Engineer: The target is an MPN domain-containing protein from Acidobacteriota.

Target sequence: MIAIAQPAWFEASTKSHFCCGTIHPVEISHWRLRRVSDRFISITGTIGAAIEEHARREHPAECCGLLSGKNGSITDIHPVRNEAEKPETRYFATPEELFAAMRRIREAGQALLGVYHSHPRTPAYPSASDVEMAFYPEAFYFIISLEPSVQLRAFKIEDSKIEDVEIVVNGQK

Starting minibinder: MPFRRFRRLLRFLRRIMRPEFYFSNPRKFRRLERIIRDLEELLEEGEITERQAIRLALAFFKQITGINAGYLYAEVKEQ

Structure prediction before any mutation:
């Protein structure tokens, strides 16, 4: 069985997207489970547009804020004013607004799922400063870049390690 | 006595803060006191961890006062 059955379902169907001509039944299954549980974050269709709108409104300053939802799906955005001394290259969420957003999230029965900020002129990837300020290891860090084109990316940041996270868009409202 | 590291950090920060700001910048002093109180509430309610509260307090302290007290992170480590 092993040799015959394994080639068939390792190659065909959607389950074989990762390898061609190689059999990795346990590794593929484990990798998919880890990606589903650890490597993606679900957002509703309006969240990306709302982040972009905020980033464009604050340009050339960086924008920032919180993202919340239920059951691991981000459905709500909470902009926070950036009070960084050099806001074109740094962000620092205004503490009072940050706390108010956290209270609103709790009062809505939601979880804090993400933290976002913009890079007006640099790529959507965490800077050294962003890593140093990543105080919420349980949250997904969203970075939107506007130049040369709009790109939104997500990351897990813990103990100075950055992991790419896939953004999955669910629903439209 | 919960949150011993965070409460120890607050004692250090208050000792730094009082001579630097109470008379020369009372608005920043009062703002920082409110922020610290809000952090205490979030920690007590379980909204943030003690490690997060410490890191946030140090970051807000530096932003508002201009004083980098980051060395205190190691000073308040468990024993």
């Amino acid at each position: 069985m092993i040799a015959i059955a394994q080639p068939a379902w390792f190659e065909a169907s959607t389950k074989s997207h990762f390898c061609c001509g190689t059999i990795h039944p346990v590794e593929i299954s484990h990798w998919r489970l880890r990606r589903v549980s650890d490597r993606f974050i679900s957002i509703t269709g309006t969240i990306g547009a709302a982040i972009e709108e905020h980033a464009r409104r604050e340009h050339p300053a960086e924008c920032c804020g919180l993202l919340s939802g239920k059951n691991g799906s981000i459905t709500d955005i909470h902009p926070v004013r950036n009070e960084a001394e050099k806001p074109e290259t740094r962000y620092f969420a205004t503490p009072e607004e940050l706390f108010a957003a956290m209270r609103r999230i709790r009062e809505a029965g939601q979880a804090l799922l993400g933290v976002y900020h913009s890079h007006p002129r640099t790529p959507a990837y965490p800077s050294a400063s962003d890593v140093e300020m990543a105080f919420y290891p349980e949250a997904f860090y969203f970075i939107i870049s506007l130049e040369p084109s709009v790109q939104l990316r997500a990351f897990k940041i813990e103990d100075s390690k950055i992991e790419d996270v896939e953004i999955v868009v669910n629903g439209q409202k | 006595m919960p949150f011993r590291r965070f409460r120890r950090l607050l004692r250090f920060l208050r000792r730094i803060m009082r001579p630097e700001f109470y008379f020369s910048n009372p608005r920043k002093f009062r703002r920082l006191e409110r922020i610290i109180r809000d952090l205490e509430e979030l920690l007590e309610e379980g909204e943030i961890t003690e490690r997060q509260a410490i890191r946030l307090a140090l970051a807000f302290f530096k932003q508002i006062t201009g004083i980098n007290a980051g060395y205190l992170y190691a000073e308040v480590k468990e024993q």

Analyst: Every structure and binding effect we discuss is a model's prediction, not an experimental finding.

Engineer: The first mutant has isoleucine in place of Glu47, a binder loop residue resting against the target's Arg106. What happens?

Analyst: Predicted binding is improved, and this becomes the working design. Ile47 keeps the Arg106 contact and also reaches the target's Met102. The binder's Ile48 now meets that methionine too, and its Gln52 settles against the target's Tyr136. A nonpolar side chain probably suits the surface formed by methionine and the hydrocarbon stem of arginine.

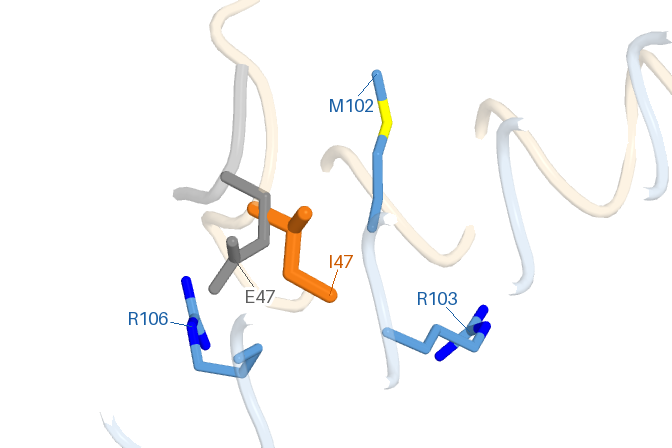
Isoleucine in place of Glu47, with the old side chain gray, the new one orange, and the target's Met102, Arg103 and Arg106 blue. Dashes in these pictures mark polar contacts in a single prediction; only those that persist from model to model count as bonds in the text.

Engineer: What about asparagine in place of Ala59, which lies in the binder's third helix against the target's Phe135?

Analyst: That is predicted to be neutral and is not kept. Asn59 still touches Phe135. The binder's Arg55 gains a hydrogen bond to the backbone of target Ala134, and its Ile64 meets target Phe92, but its Gln52 leaves target Tyr136. These shifts may offset one another.

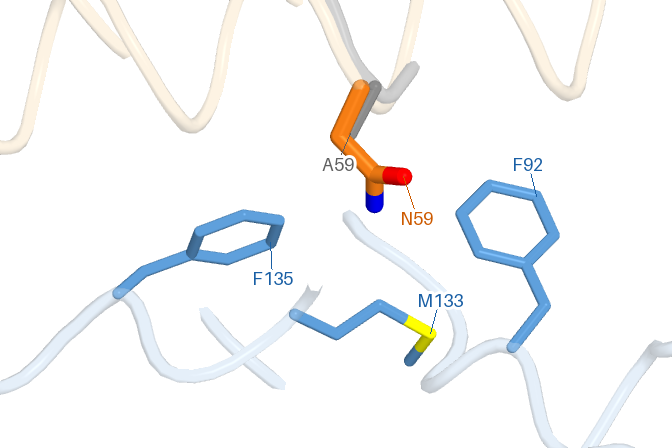
Asparagine in place of Ala59, beside the target's Phe92, Met133 and Phe135.

Engineer: Next come arginine in place of Glu45 and tryptophan in place of Ile48. Glu45, in the second helix, forms a salt bridge with target Arg103 and a backbone hydrogen bond to target Arg106. Ile48, in the loop, touches target Met102.

Analyst: Predicted binding is unchanged, so the working design stands. Arg45 keeps the backbone bond but loses the salt bridge, while Trp48 spreads across the target's Phe99, Met102 and Tyr136. The binder's Gln52 trades Tyr136 for a hydrogen bond to target Glu138. Broader packing might compensate for the lost charge pair, though the two effects cannot be separated.

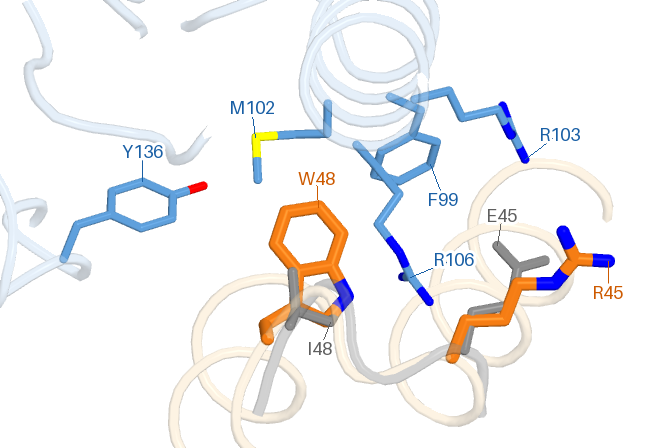
Tryptophan in place of Ile48 and arginine in place of Glu45, with the target's Phe99, Met102, Arg103, Arg106 and Tyr136.

Engineer: And tryptophan in place of both Gly46 and Gln63? The loop glycine makes a backbone hydrogen bond to target Arg106. Gln63, in the third helix, bonds to the backbone of target Glu83 and leans on target Phe92.

Analyst: The pair is predicted to be deleterious and is dropped. Trp46 only grazes Arg106. Trp63 lies against the target's Glu83, Phe92 and Pro95 without the hydrogen bond. The loop may need glycine's flexibility, or position 63 may suit a large ring poorly; either replacement could be responsible.

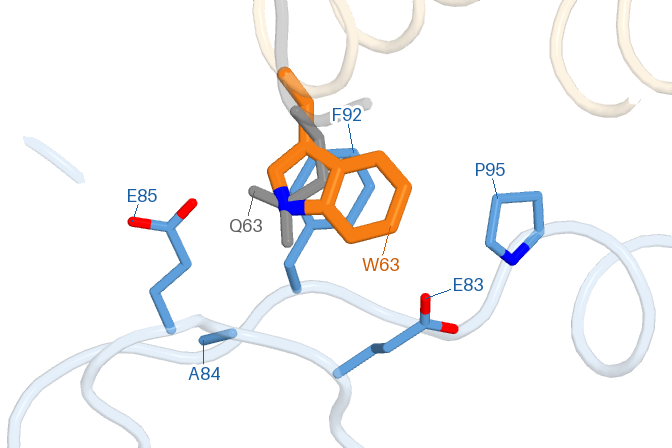
Tryptophan in place of Gln63, near the target's Glu83, Ala84, Glu85, Phe92 and Pro95.

Engineer: Consider glutamate in place of Arg31 with alanine in place of Phe60. From the second helix, Arg31 forms salt bridges with the target's Glu83 and Glu96. From the third, Phe60 contacts the target's Phe92, Pro95 and Phe99.

Analyst: Predicted binding is sharply reduced, and neither is kept. The binder cannot be placed reliably, so there are no new contacts to describe. Plausibly, glutamate repels the two target acids while alanine leaves a hydrophobic patch uncovered, but their shares of the loss are unknown.

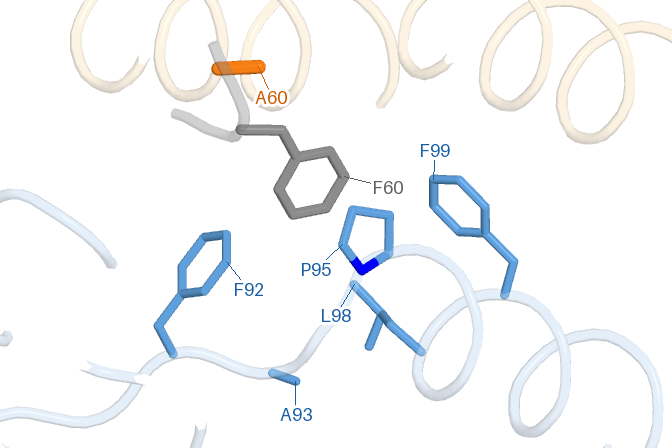
Alanine in place of Phe60, with the target's Phe92, Ala93, Pro95, Leu98 and Phe99.

Engineer: How does valine fare in place of Ala69, a binder loop residue with no consistent target contact?

Analyst: It is predicted to be harmless, but is not carried forward. Valine finds no steady partner either, which probably explains why its extra bulk makes no difference.

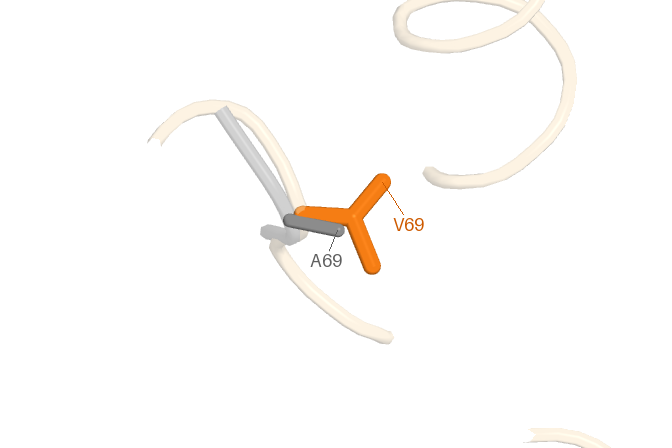
Valine in place of Ala69, with no target residue near enough to draw.

Engineer: What about threonine in place of Arg55, which lies along the target's Phe135 from the third helix?

Analyst: The modelled interface deteriorates, so arginine stays. Thr55 still touches Phe135, and the contacts alone do not explain the loss. Threonine branches close to the backbone and is generally less comfortable in a helix, which might contribute.

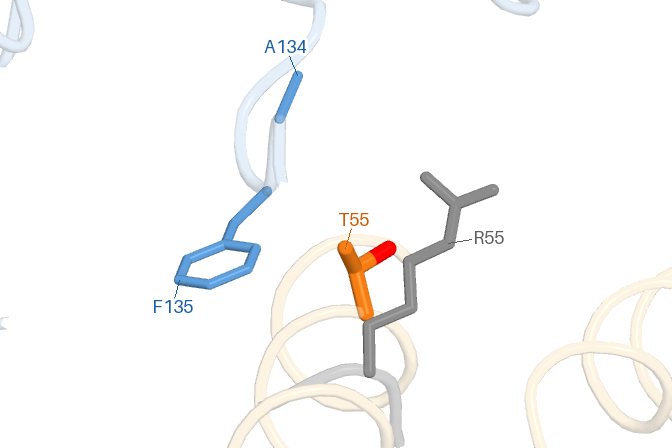
Threonine in place of Arg55, beside the target's Ala134 and Phe135.

Engineer: Now take phenylalanine in place of that same Arg55, along with isoleucine in place of Leu42. The leucine, in the second helix, touches the target's Phe99 and Arg103.

Analyst: Together they are predicted to be harmful and are set aside. Both new side chains keep the old partners, and the binder's Ile47 even adds a contact with Arg103, so no lost contact accounts for it. Both mutants lacking Arg55 fare worse, hinting that its charge or long flexible chain matters, although Ile42 could be at fault here.

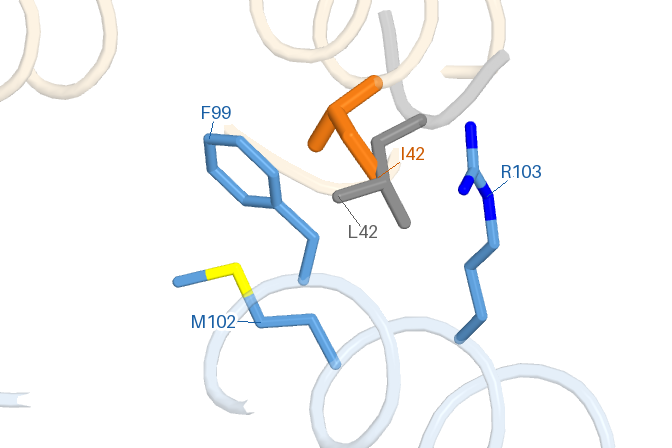
Isoleucine in place of Leu42, with the target's Phe99, Met102 and Arg103.

Engineer: Suppose we have tyrosine in place of both Arg31 and Gln63. The arginine pairs with target Glu83 and Glu96, and the glutamine meets the Glu83 backbone and target Phe92.

Analyst: The modelled interface deteriorates severely, and the mutant is discarded. Tyr31 hydrogen-bonds to Glu83 and touches target Pro95, but the arginine's salt bridges are gone. Tyr63 preserves the glutamine's contacts and adds target Ala84. Elsewhere, the binder's Arg34 and Lys62 pair with target Glu96 and Glu132 respectively, its Gln52 bonds to target Glu138, and its Ile48 leaves target Met102. The new polar contacts apparently cannot make up for losing Arg31, though this pair does not isolate the cause.

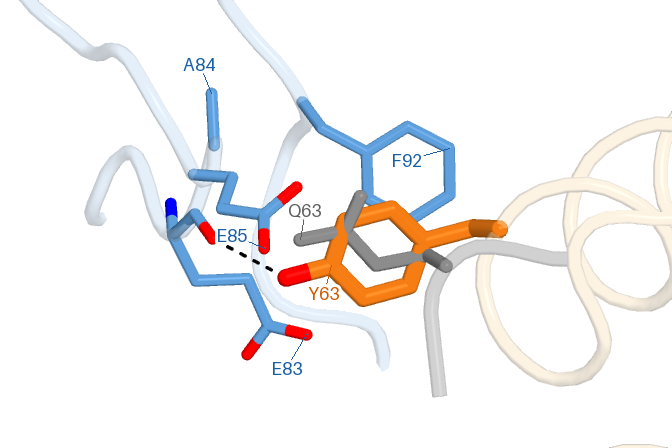
Tyrosine in place of Gln63, near the target's Glu83, Ala84, Glu85 and Phe92.

Engineer: And asparagine alone in place of Gln63, a shorter amide facing the same target residues, Glu83 and Phe92?

Analyst: Predicted binding is unchanged, and glutamine remains. Asn63 touches Phe92 but gives up the bond to the Glu83 backbone. That bond therefore seems dispensable, and its loss is unlikely to explain the double tryptophan result by itself.

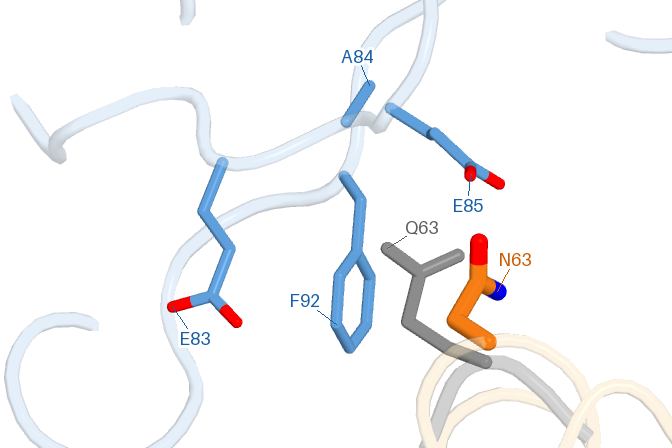
Asparagine in place of Gln63, with the target's Glu83, Ala84, Glu85 and Phe92.

Engineer: What follows from leucine in place of Glu41, a second-helix residue that forms a salt bridge with the target's Arg103?

Analyst: It is predicted to be neutral and is not adopted. Leu41 makes only glancing contact with Arg103. The bridge may be worth little because water competes for such charges, or because the binder's Glu45 can pair with the same arginine.

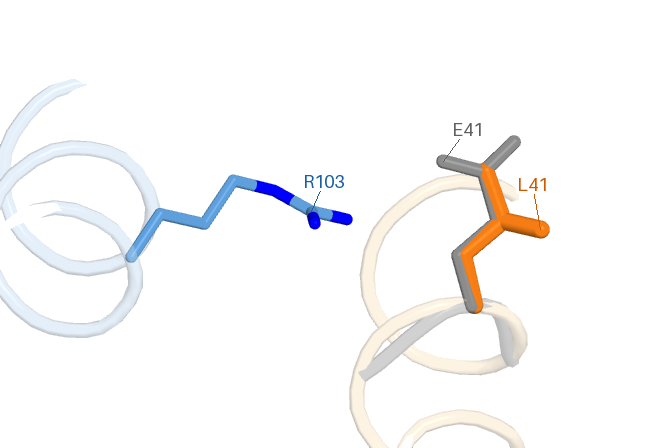
Leucine in place of Glu41, beside the target's Arg103.

Engineer: Another mutant has alanine in place of Glu45 and tyrosine in place of Phe60. Glu45 engages the target's Arg103 and Arg106, while Phe60 sits against its Phe92, Pro95 and Phe99.

Analyst: The modelled interface holds level, so the working design stays. Ala45 retains only the backbone bond to Arg106. Tyr60 keeps the ring's contacts and hydrogen-bonds to the backbone of target Ala93. The binder's Arg31 and Leu42 also reach target Pro95 and Met102 respectively. Its Asp38 picks up a salt bridge with Arg103, perhaps standing in for Glu45.

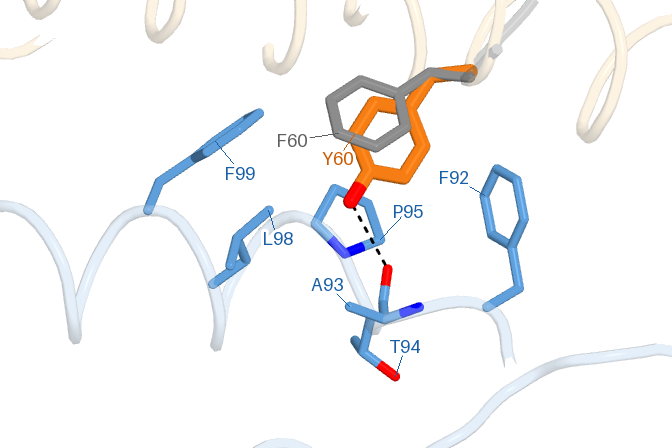
Tyrosine in place of Phe60, among the target's Phe92, Ala93, Thr94, Pro95, Leu98 and Phe99.

Engineer: What about phenylalanine in place of Ile35, which meets the target's Pro95 and Phe99 from the second helix?

Analyst: Predicted binding is reduced, and isoleucine is retained. Phe35 has the same partners, but the binder's Phe60 loses touch with Phe99. The larger ring probably crowds a patch that the two binder helices share.

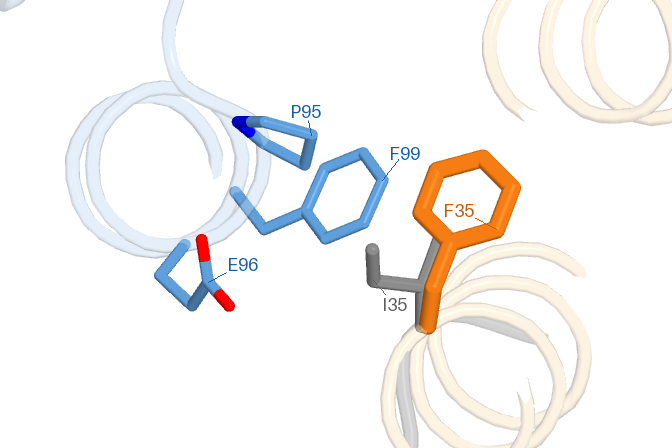
Phenylalanine in place of Ile35, with the target's Pro95, Glu96 and Phe99.

Engineer: And methionine in place of Leu56, a third-helix residue against the target's Phe135?

Analyst: This one is predicted to be harmless, with no gain to carry forward. Met56 stays on Phe135, suggesting that either nonpolar chain serves. The binder's Arg51 pairs with target Asp159 and its Arg55 bonds to the backbone of target Ala134, while its Gln52 loses target Tyr136.

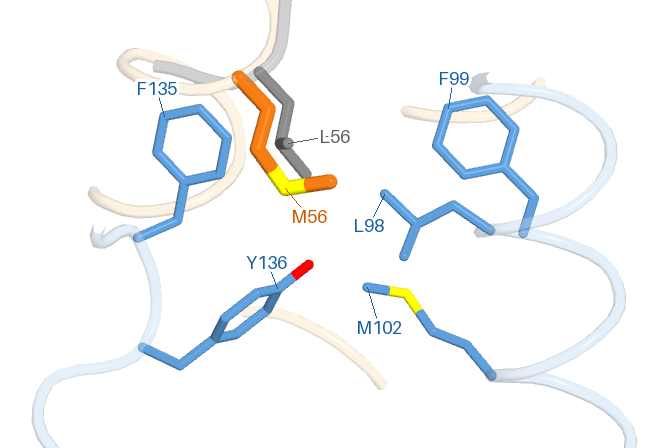
Methionine in place of Leu56, near the target's Leu98, Phe99, Met102, Phe135 and Tyr136.

Engineer: What does tyrosine do on its own in place of Arg31, the partner of target Glu83 and Glu96?

Analyst: It is predicted to be strongly deleterious, so Arg31 stays. Tyr31 hydrogen-bonds to Glu83 and rests on it and on target Pro95, but cannot form salt bridges. Distant contacts shift as well: the binder's Ile48, Gln52 and Leu56 lose target Met102, Tyr136 and Phe135, while its Ile47, Arg55 and Phe60 gain target Arg103, Pro137 and Leu98. This replacement alone suffices for a large predicted loss, probably because a positive charge between the two acids helps seat the whole binder.

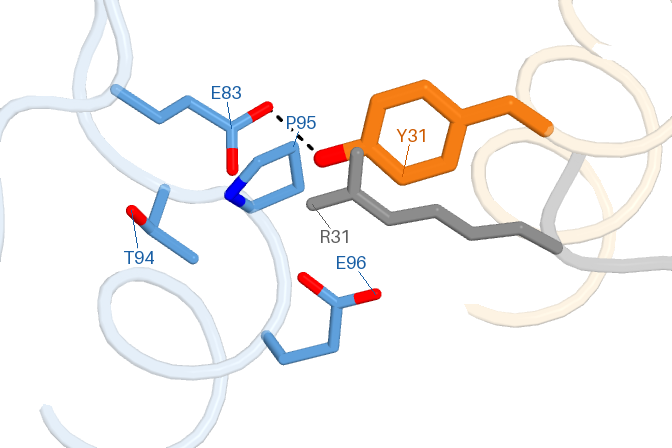
Tyrosine in place of Arg31, beside the target's Glu83, Thr94, Pro95 and Glu96.

Engineer: How about isoleucine in place of both Phe60 and Glu75? Phe60 covers the target's Phe92, Pro95 and Phe99, whereas Glu75, in the fourth helix, has no stable target contact.

Analyst: The pair is predicted to be beneficial, and both enter the working design. Ile60 keeps the same partners, Ile75 has no steady one, and the binder's Asp38 gains a salt bridge with target Arg103. A more compact hydrophobic residue may fit the shared patch better, but an indirect effect from position 75 is also possible, so neither gets sole credit.

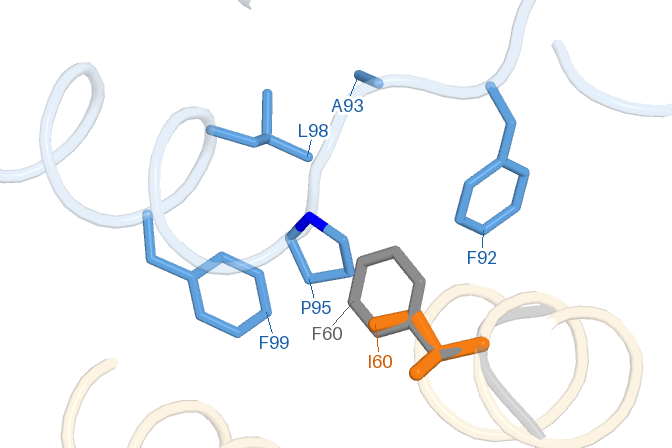
Isoleucine in place of Phe60, with the target's Phe92, Ala93, Pro95, Leu98 and Phe99.

Engineer: Which design comes out best overall?

Analyst: The one with isoleucine in place of Glu47, Phe60 and Glu75. Its predicted binding is greatly improved over the start, and its interface is modelled with confidence.

Final sequence: MPFRRFRRLLRFLRRIMRPEFYFSNPRKFRRLERIIRDLEELLEEGIITERQAIRLALAIFKQITGINAGYLYAIVKEQ

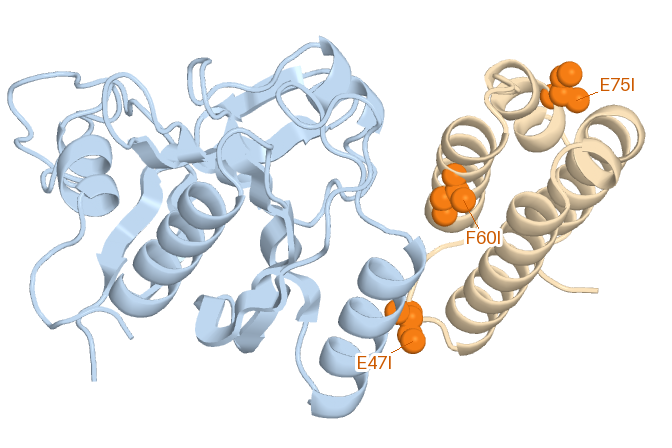
The whole final complex, with the target pale blue, the binder pale orange, and side chains that differ from the start as orange spheres.

Engineer: So what does this target want from a binder?

Analyst: The predictions favor arginine at binder position 31, pairing with the target's Glu83 and Glu96. They favor moderately sized hydrophobic side chains, the binder's Ile35, Leu39, Leu42 and Ile60, over the patch formed by target Phe92, Pro95 and Phe99. In the loop, they prefer isoleucine to glutamate at 47, against target Met102 and Arg106. Around target Phe135, they support keeping the binder's Arg55 and accept leucine or methionine at 56.

Acids at binder positions 38, 41 and 45 complement target Arg103, though the bridge from either 41 or 45 appears expendable, as does the hydrogen bond from binder Gln63. The predictions argue against removing the positive charge at 31, enlarging 35 to phenylalanine, or putting threonine at 55. They also disfavor two combinations: tryptophans at 46 and 63, and isoleucine at 42 with phenylalanine at 55.